# Ranking antibody Fv variants against a UBA domain-containing protein

The target is a UBA domain-containing protein from Oceanospirillaceae: MDHNKLSTQLKQLLKQGYSKDEIRNLIIAPRAAVEQALCELQSQHNQQQQQARILRGQADFAISLRR

The starting Fv, its heavy and light chains each numbered sequentially, is: VH: EVQLVESGGGLVQPGGSLRLSCAASGFTFSEMYMNWVRQAPGKGLEWVGEIRNDWMGYTTHYAESVKGRFTISRDDSKNSLYLQMNSLKTEDTAVYYCARFVKDASKSPDEDLGKSPWGQGTTVTVSS VL: DIVMTQTPLSLSVTPGQPASISCKSSQSLLASVGITLLNWVLQKPGQSPQRLIYEASKRDSGVPDRFSGSGSGTDFTLKISRVEAEDVGVYYCMQILYLVTFGQGTKLEIK

The predicted pose of the binder on its target:
Amino acid sequence: MDHNKLSTQLKQLLKQGYSKDEIRNLIIAPRAAVEQALCELQSQHNQQQQQARILRGQADFAISLRR
Amino acid sequence: EVQLVESGGGLVQPGGSLRLSCAASGFTFSEMYMNWVRQAPGKGLEWVGEIRNDWMGYTTHYAESVKGRFTISRDDSKNSLYLQMNSLKTEDTAVYYCARFVKDASKSPDEDLGKSPWGQGTTVTVSS
Amino acid sequence: DIVMTQTPLSLSVTPGQPASISCKSSQSLLASVGITLLNWVLQKPGQSPQRLIYEASKRDSGVPDRFSGSGSGTDFTLKISRVEAEDVGVYYCMQILYLVTFGQGTKLEIK
Repeated sequence: MDHNKLSTQLKQLLKQGYSKDEIRNLIIAPRAAVEQALCELQSQHNQQQQQARILRGQADFAISLRR
Repeated sequence: EVQLVESGGGLVQPGGSLRLSCAASGFTFSEMYMNWVRQAPGKGLEWVGEIRNDWMGYTTHYAESVKGRFTISRDDSKNSLYLQMNSLKTEDTAVYYCARFVKDASKSPDEDLGKSPWGQGTTVTVSS
Repeated sequence: DIVMTQTPLSLSVTPGQPASISCKSSQSLLASVGITLLNWVLQKPGQSPQRLIYEASKRDSGVPDRFSGSGSGTDFTLKISRVEAEDVGVYYCMQILYLVTFGQGTKLEIK
């Protein structure tokens, strides 16, 4: 199983509203590969969300200094 | 055990506002899309709207009949779903249910995650 | 939007006789992962709705085997082989492929 192909498929299912448990049940692939791909997708998502929160906080702080 | 408990219904005049709450338990609330469904007296089930999960940026979709007047929100830290209803009309009189609709109930690793119970609902009456 | 059309809207059935309810969707309910995202829901008098059938044909836990769902694509059927008094209520088909849409409901009564 191509890891990049699996990761792309799982990301698409997440965007279509499938839960991780539903993905585990529906995808025919080695469980370890599915778990690794889900873990990596979640880490990427969390990192992107943390970066967005940091940027928002920096913008809010800069606005407060102007006042 | 999967549970959904609606609250906040009541009597309100046309043009008024009301906020409904839904307390969820027994599943990973933050992963699920959540929905509001309503049922007017003597009528069928009507989908009101959805709010997507953190993965999808909490985006919302609404039935045309409520768009612009109703707002769905959620607080994943409290396992709670909300419906803010503004500019209420008599046609909004209904029992309101919160719901999750699982897409695969047959092979869930946790049997409780495959269940899709409906709550008891909360009644909203819009009348002058 | 996916439109769900349910027929008939009302049934009056002698106990022990069969009942059949049709549901048609405006587009296929077959998901990319090969499951059909069509549920049948029953609302008994004075109760909240409850799921009977998922994936078009699979009975939920505790649902008697006199209930059967069939169909694929856009045409679906719920059958009750022998109607009992406890089966009264309103039956809805619903799709969960794209957003959520209910059929109009079929009220089942005993004659």

All structures and binding outcomes here are computed predictions, not measurements.

Round 1. Heavy K107, in CDR-H3, rests against target N25. Does K107N improve predicted binding? No, it is a regression, and the starting design remains the current lead. The variant has no reliable pose, so its contacts are unknown, though asparagine may lack lysine's reach.

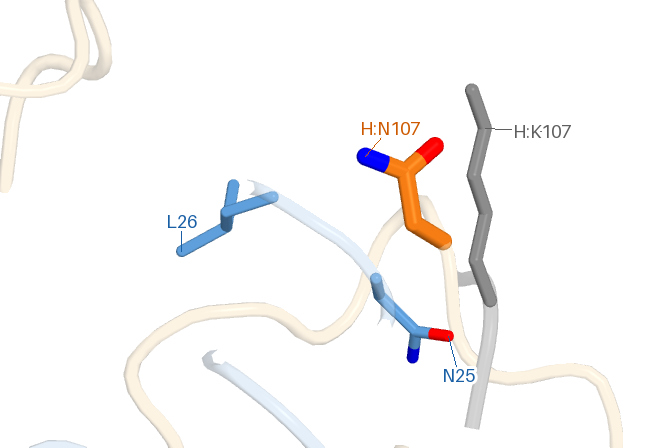
Heavy K107N near target N25 and L26, with the old side chain gray, the new one orange and target residues blue. The close-ups each come from a single predicted structure, whose polar contacts are dashed; the text counts only contacts that most of the models share.

Round 2. Light V33, in CDR-L1, sits against target L13, Y18 and L26. Should V33I be avoided? No, it boosts predicted binding and is carried forward. Isoleucine meets the same residues, and its extra carbon probably fills this hydrophobic patch more fully.

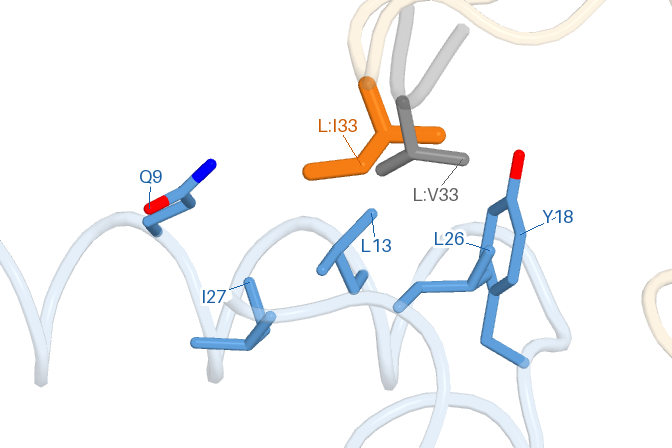
Light V33I among target Q9, L13, Y18, L26 and I27.

Round 3. Light I35, in the same loop, touches target L26. Would you expect I35W to help the Fv engage? No, it should hinder engagement severely. No dependable pose emerges, perhaps because the indole is too bulky for the space beside target L26.

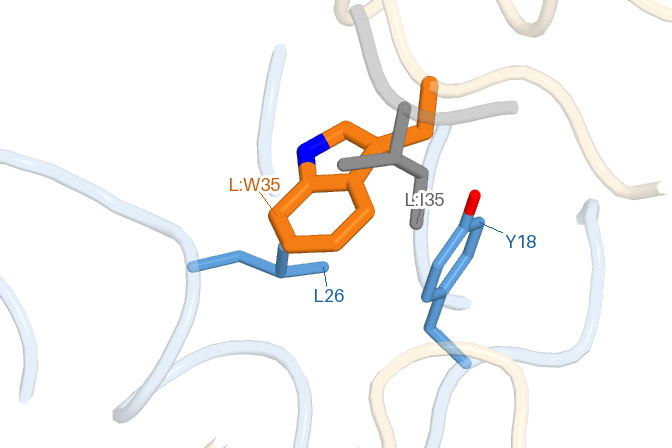
Light I35W beside target Y18 and L26.

Round 4. Heavy W55, in CDR-H2, lies against the target's helical residues L14, L41 and H45. Is W55F an improvement? No, it is a large predicted regression. Phenylalanine keeps those partners, and heavy K103 gains a hydrogen bond to the target Q16 backbone, so the contacts alone do not explain the drop. The smaller ring may cover the surface less completely.

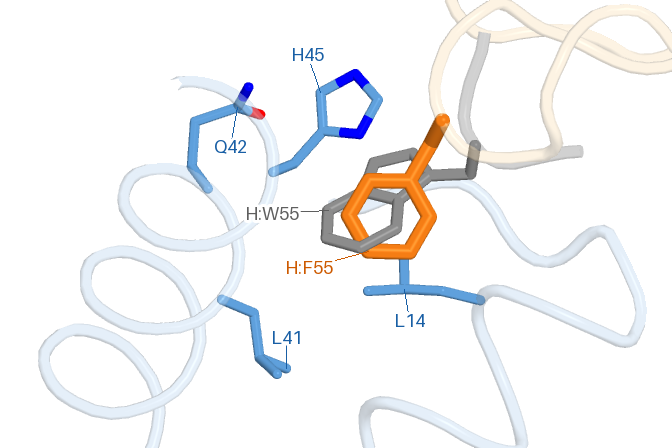
Heavy W55F with target L14, L41, Q42 and H45.

Round 5. Should heavy W55M, which puts a flexible chain in place of that same tryptophan, be avoided? Yes, predicted binding drops. Methionine touches target Q42 and H45 but leaves L14 and L41. Its neighbours adjust: heavy Y33 gains a hydrogen bond to the target L14 backbone and loses target Q16, the heavy D54 backbone bonds to target H45, and heavy M56 reaches target L14. Apparently these gains cannot replace the broad indole.

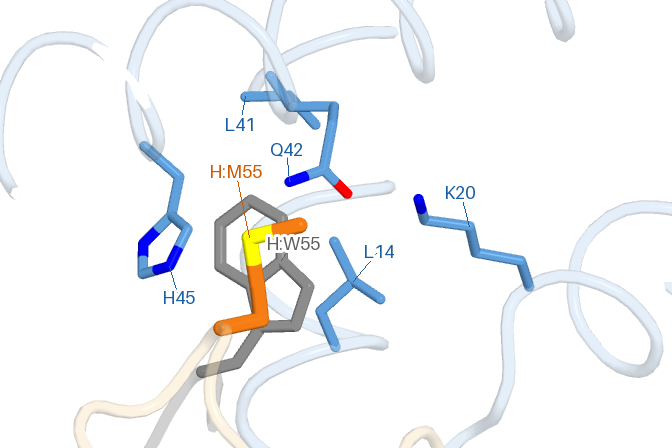
Heavy W55M with target L14, K20, L41, Q42 and H45.

Round 6. Heavy D104, in CDR-H3, contacts target E22 and L26, and hydrogen-bonds to target N25 and, through its own backbone, to E22. Would you expect D104G to help? No, it should hinder engagement. Glycine only grazes target E22, and heavy D54 loses its hydrogen bond to target H45. Removing the side chain probably loosens the loop as well as costing contacts.

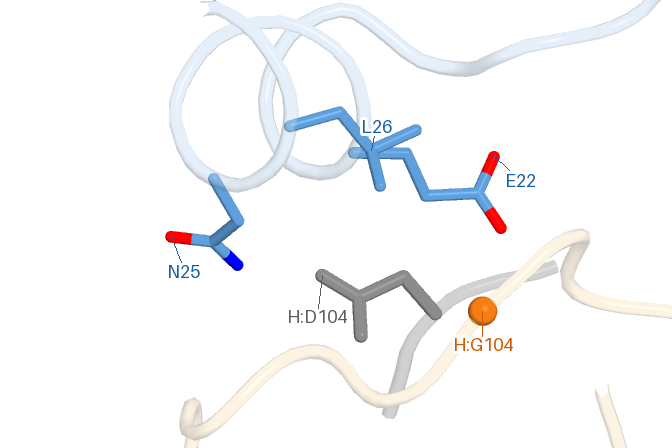
Heavy D104G near target E22, N25 and L26.

Round 7. Light I33 occupies the patch formed by target L13, Y18 and L26. Does I33F improve on the current lead? No, predicted binding is far worse, and the complex cannot be placed with confidence. Taken with round 2, this suggests room for a little more than valine, but not for a rigid ring.

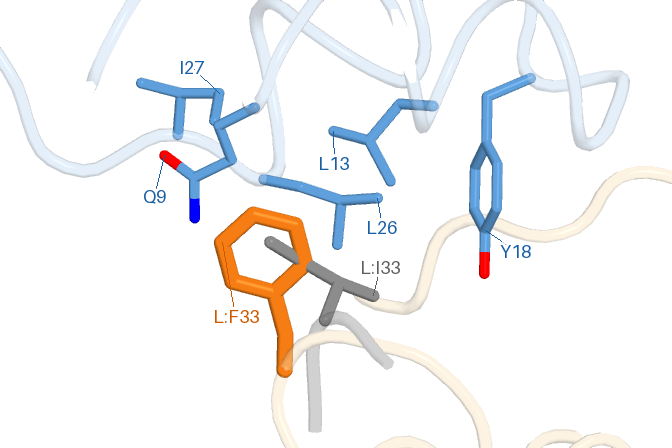
Light I33F among target Q9, L13, Y18, L26 and I27.

Round 8. Heavy M56, in CDR-H2, leans on target K15. Should M56Y be avoided? Yes, predicted binding drops sharply. With no trustworthy pose to inspect, the cause is uncertain, but tyrosine may crowd the target helix.

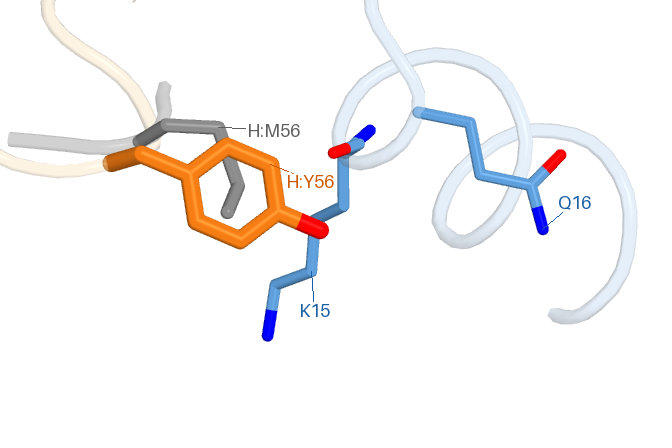
Heavy M56Y laid onto the earlier design's pose, beside target K15 and Q16.

Round 9. Heavy K103, in CDR-H3, lies against target Y18, and its backbone hydrogen-bonds to target E22. Would you expect K103I to help? No, it should hinder engagement greatly, and its pose is unresolved. Lysine's long, flexible chain may fit along the aromatic ring in a way that branched isoleucine cannot.

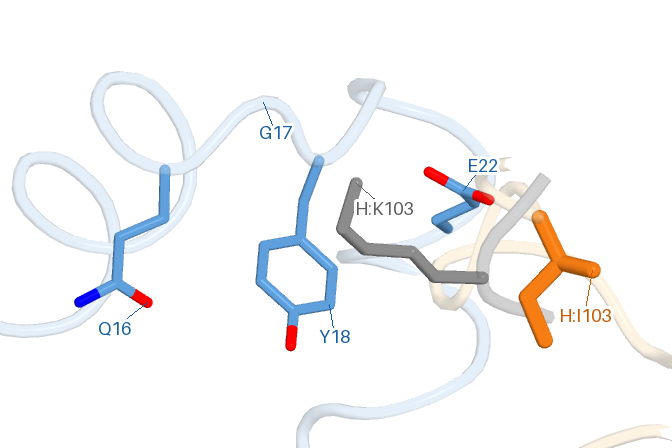
Heavy K103I laid onto the earlier design's pose, with target Q16, G17, Y18 and E22.

Round 10. Heavy M32, in CDR-H1, only brushes target S19. Does M32H represent an improvement? Yes, predicted binding improves, and the swap joins the current lead. Histidine lightly touches target S19 and E22, while heavy L113 now settles against E22. Because histidine's own contacts are so faint, the benefit may come indirectly from how CDR-H3 sits.

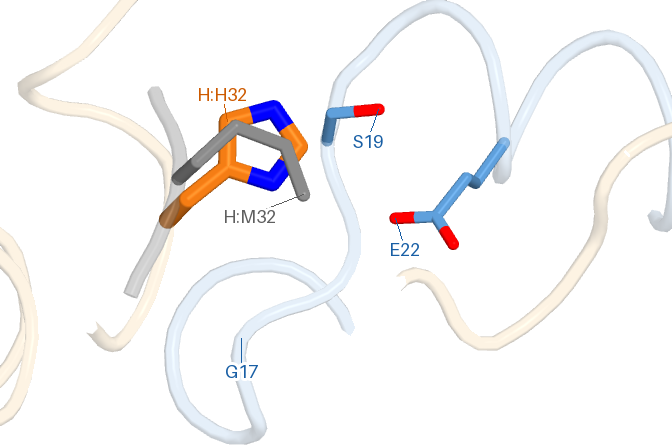
Heavy M32H near target G17, S19 and E22.

Round 11. Heavy K103 still meets target Y18 and bonds through its backbone to target E22. Should K103Y be avoided? Yes, computed binding falls steeply, again without a reliable pose. Since both isoleucine and tyrosine fare badly, the position probably depends on lysine's slim shape, its positive charge near target E22, or both.

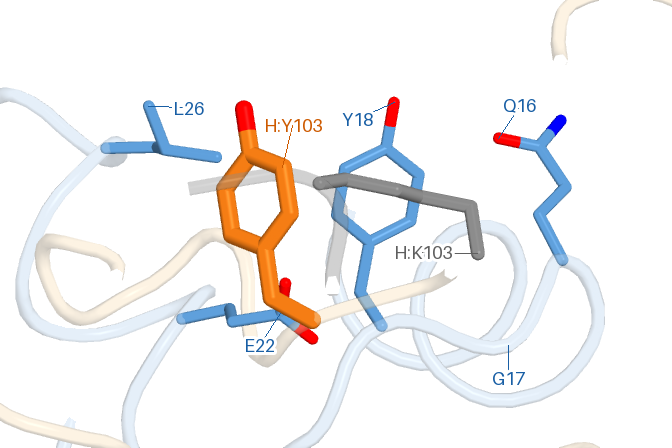
Heavy K103Y laid onto the earlier design's pose, with target Q16, G17, Y18, E22 and L26.

Round 12. Heavy M56 still rests on target K15. Would you expect M56A to help the Fv engage? Yes, it should help, and this variant becomes the current lead. Alanine keeps the contact with target K15, and light I33 now also reaches target I27. Alanine outranks methionine, which outranks tyrosine, so less bulk here may let the whole Fv seat better.

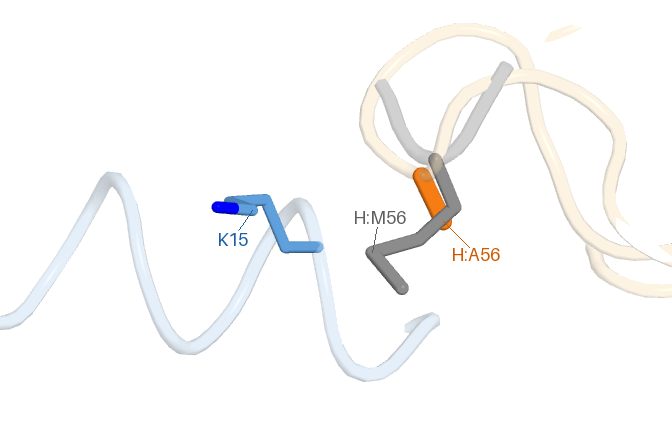
Heavy M56A beside target K15.

Round 13. Heavy E31, in CDR-H1, touches target S19 and K20 and hydrogen-bonds to the K20 backbone. Is E31N an improvement? No, it is a large regression in predicted binding. Asparagine retains only target S19. Heavy Y33 gains a hydrogen bond to the target G17 backbone, but heavy N53 loses its bond to the target L14 backbone, and heavy W55 loses target K15. Glutamate's length and negative charge likely suit the start of this helix, where backbone NH groups tend to be exposed.

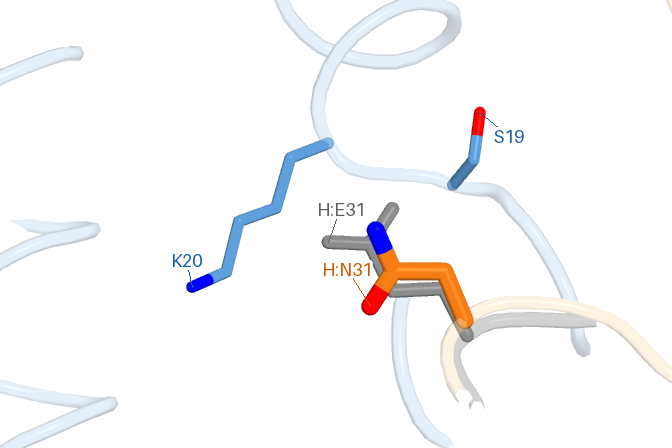
Heavy E31N beside target S19 and K20.

Round 14. Heavy S106, in CDR-H3, contacts target N25. Should S106G be avoided? Not necessarily; it is predicted to be about neutral, and the current lead keeps serine. Glycine only skims target N25, which suggests that serine's contact contributes little.

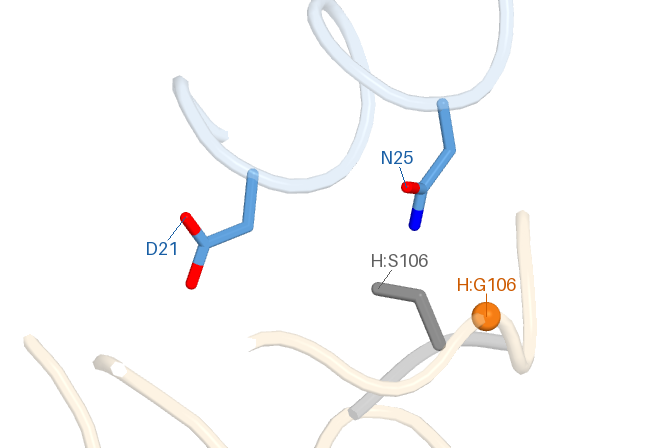
Heavy S106G near target D21 and N25.

Round 15. Heavy Y33, in CDR-H1, covers target Q16 and G17 and hydrogen-bonds to the target K15 backbone. Would you expect Y33V to help? No, it should hinder engagement badly. Valine touches only target G17. Heavy N53 also loses its bond to the target L14 backbone, heavy W55 its contact with target K15, and heavy D104 its backbone bond to target E22. Tyrosine's ring and hydroxyl seem to steady the neighbouring loops on the target.

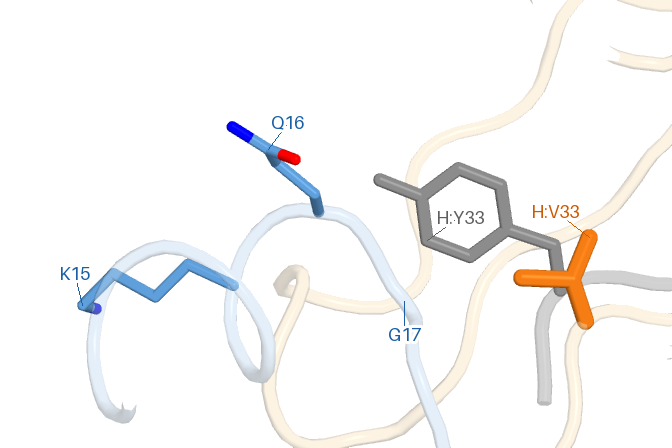
Heavy Y33V with target K15, Q16 and G17.

Round 16. Heavy E111, in CDR-H3, sits near target D21, which is also negative. Does E111N improve predicted binding? No, it is neither clearly better nor worse, so the swap is not kept. Asparagine makes no consistent target contact, and heavy D110 is no longer close to D21 either. The repulsion was probably weak, perhaps screened by solvent.

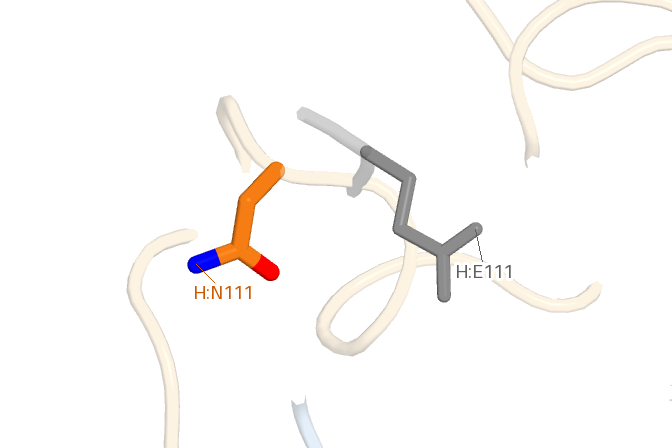
Heavy E111N, with the old binder laid onto the new pose and no target residue close enough to draw.

The best design of the series carries light V33I and heavy M32H/M56A, and its predicted binding ranks far above the start: VH: EVQLVESGGGLVQPGGSLRLSCAASGFTFSEHYMNWVRQAPGKGLEWVGEIRNDWAGYTTHYAESVKGRFTISRDDSKNSLYLQMNSLKTEDTAVYYCARFVKDASKSPDEDLGKSPWGQGTTVTVSS VL: DIVMTQTPLSLSVTPGQPASISCKSSQSLLASIGITLLNWVLQKPGQSPQRLIYEASKRDSGVPDRFSGSGSGTDFTLKISRVEAEDVGVYYCMQILYLVTFGQGTKLEIK

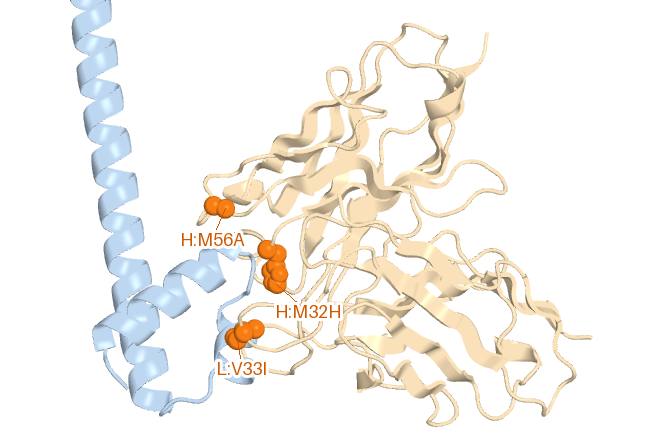
The whole final complex, with the target pale blue, the binder pale orange and side chains that differ from the start as orange spheres.

The predictions favor an interface carried by heavy W55 across target L14, K15, L41, Q42 and H45, heavy Y33 over target K15 to G17, heavy E31 at target S19 and K20, and heavy K103 at target Y18 and E22. These sites appear to want, respectively, a broad aromatic, a hydrogen-bonding ring, a long acid and a flexible basic chain. Near target N25, aspartate is preferred to glycine at heavy 104, and lysine to asparagine at heavy 107.

The hydrophobic patch around target L26 is best served by isoleucine at light 33 and 35, while heavy 56 favors a small side chain and heavy 32 favors histidine over methionine. Heavy 106 and 111 tolerate the swaps tried. The predictions argue against aromatic bulk at light 33, light 35 and heavy 56, against hydrophobic replacements for heavy K103, and against shrinking heavy E31, Y33 or W55.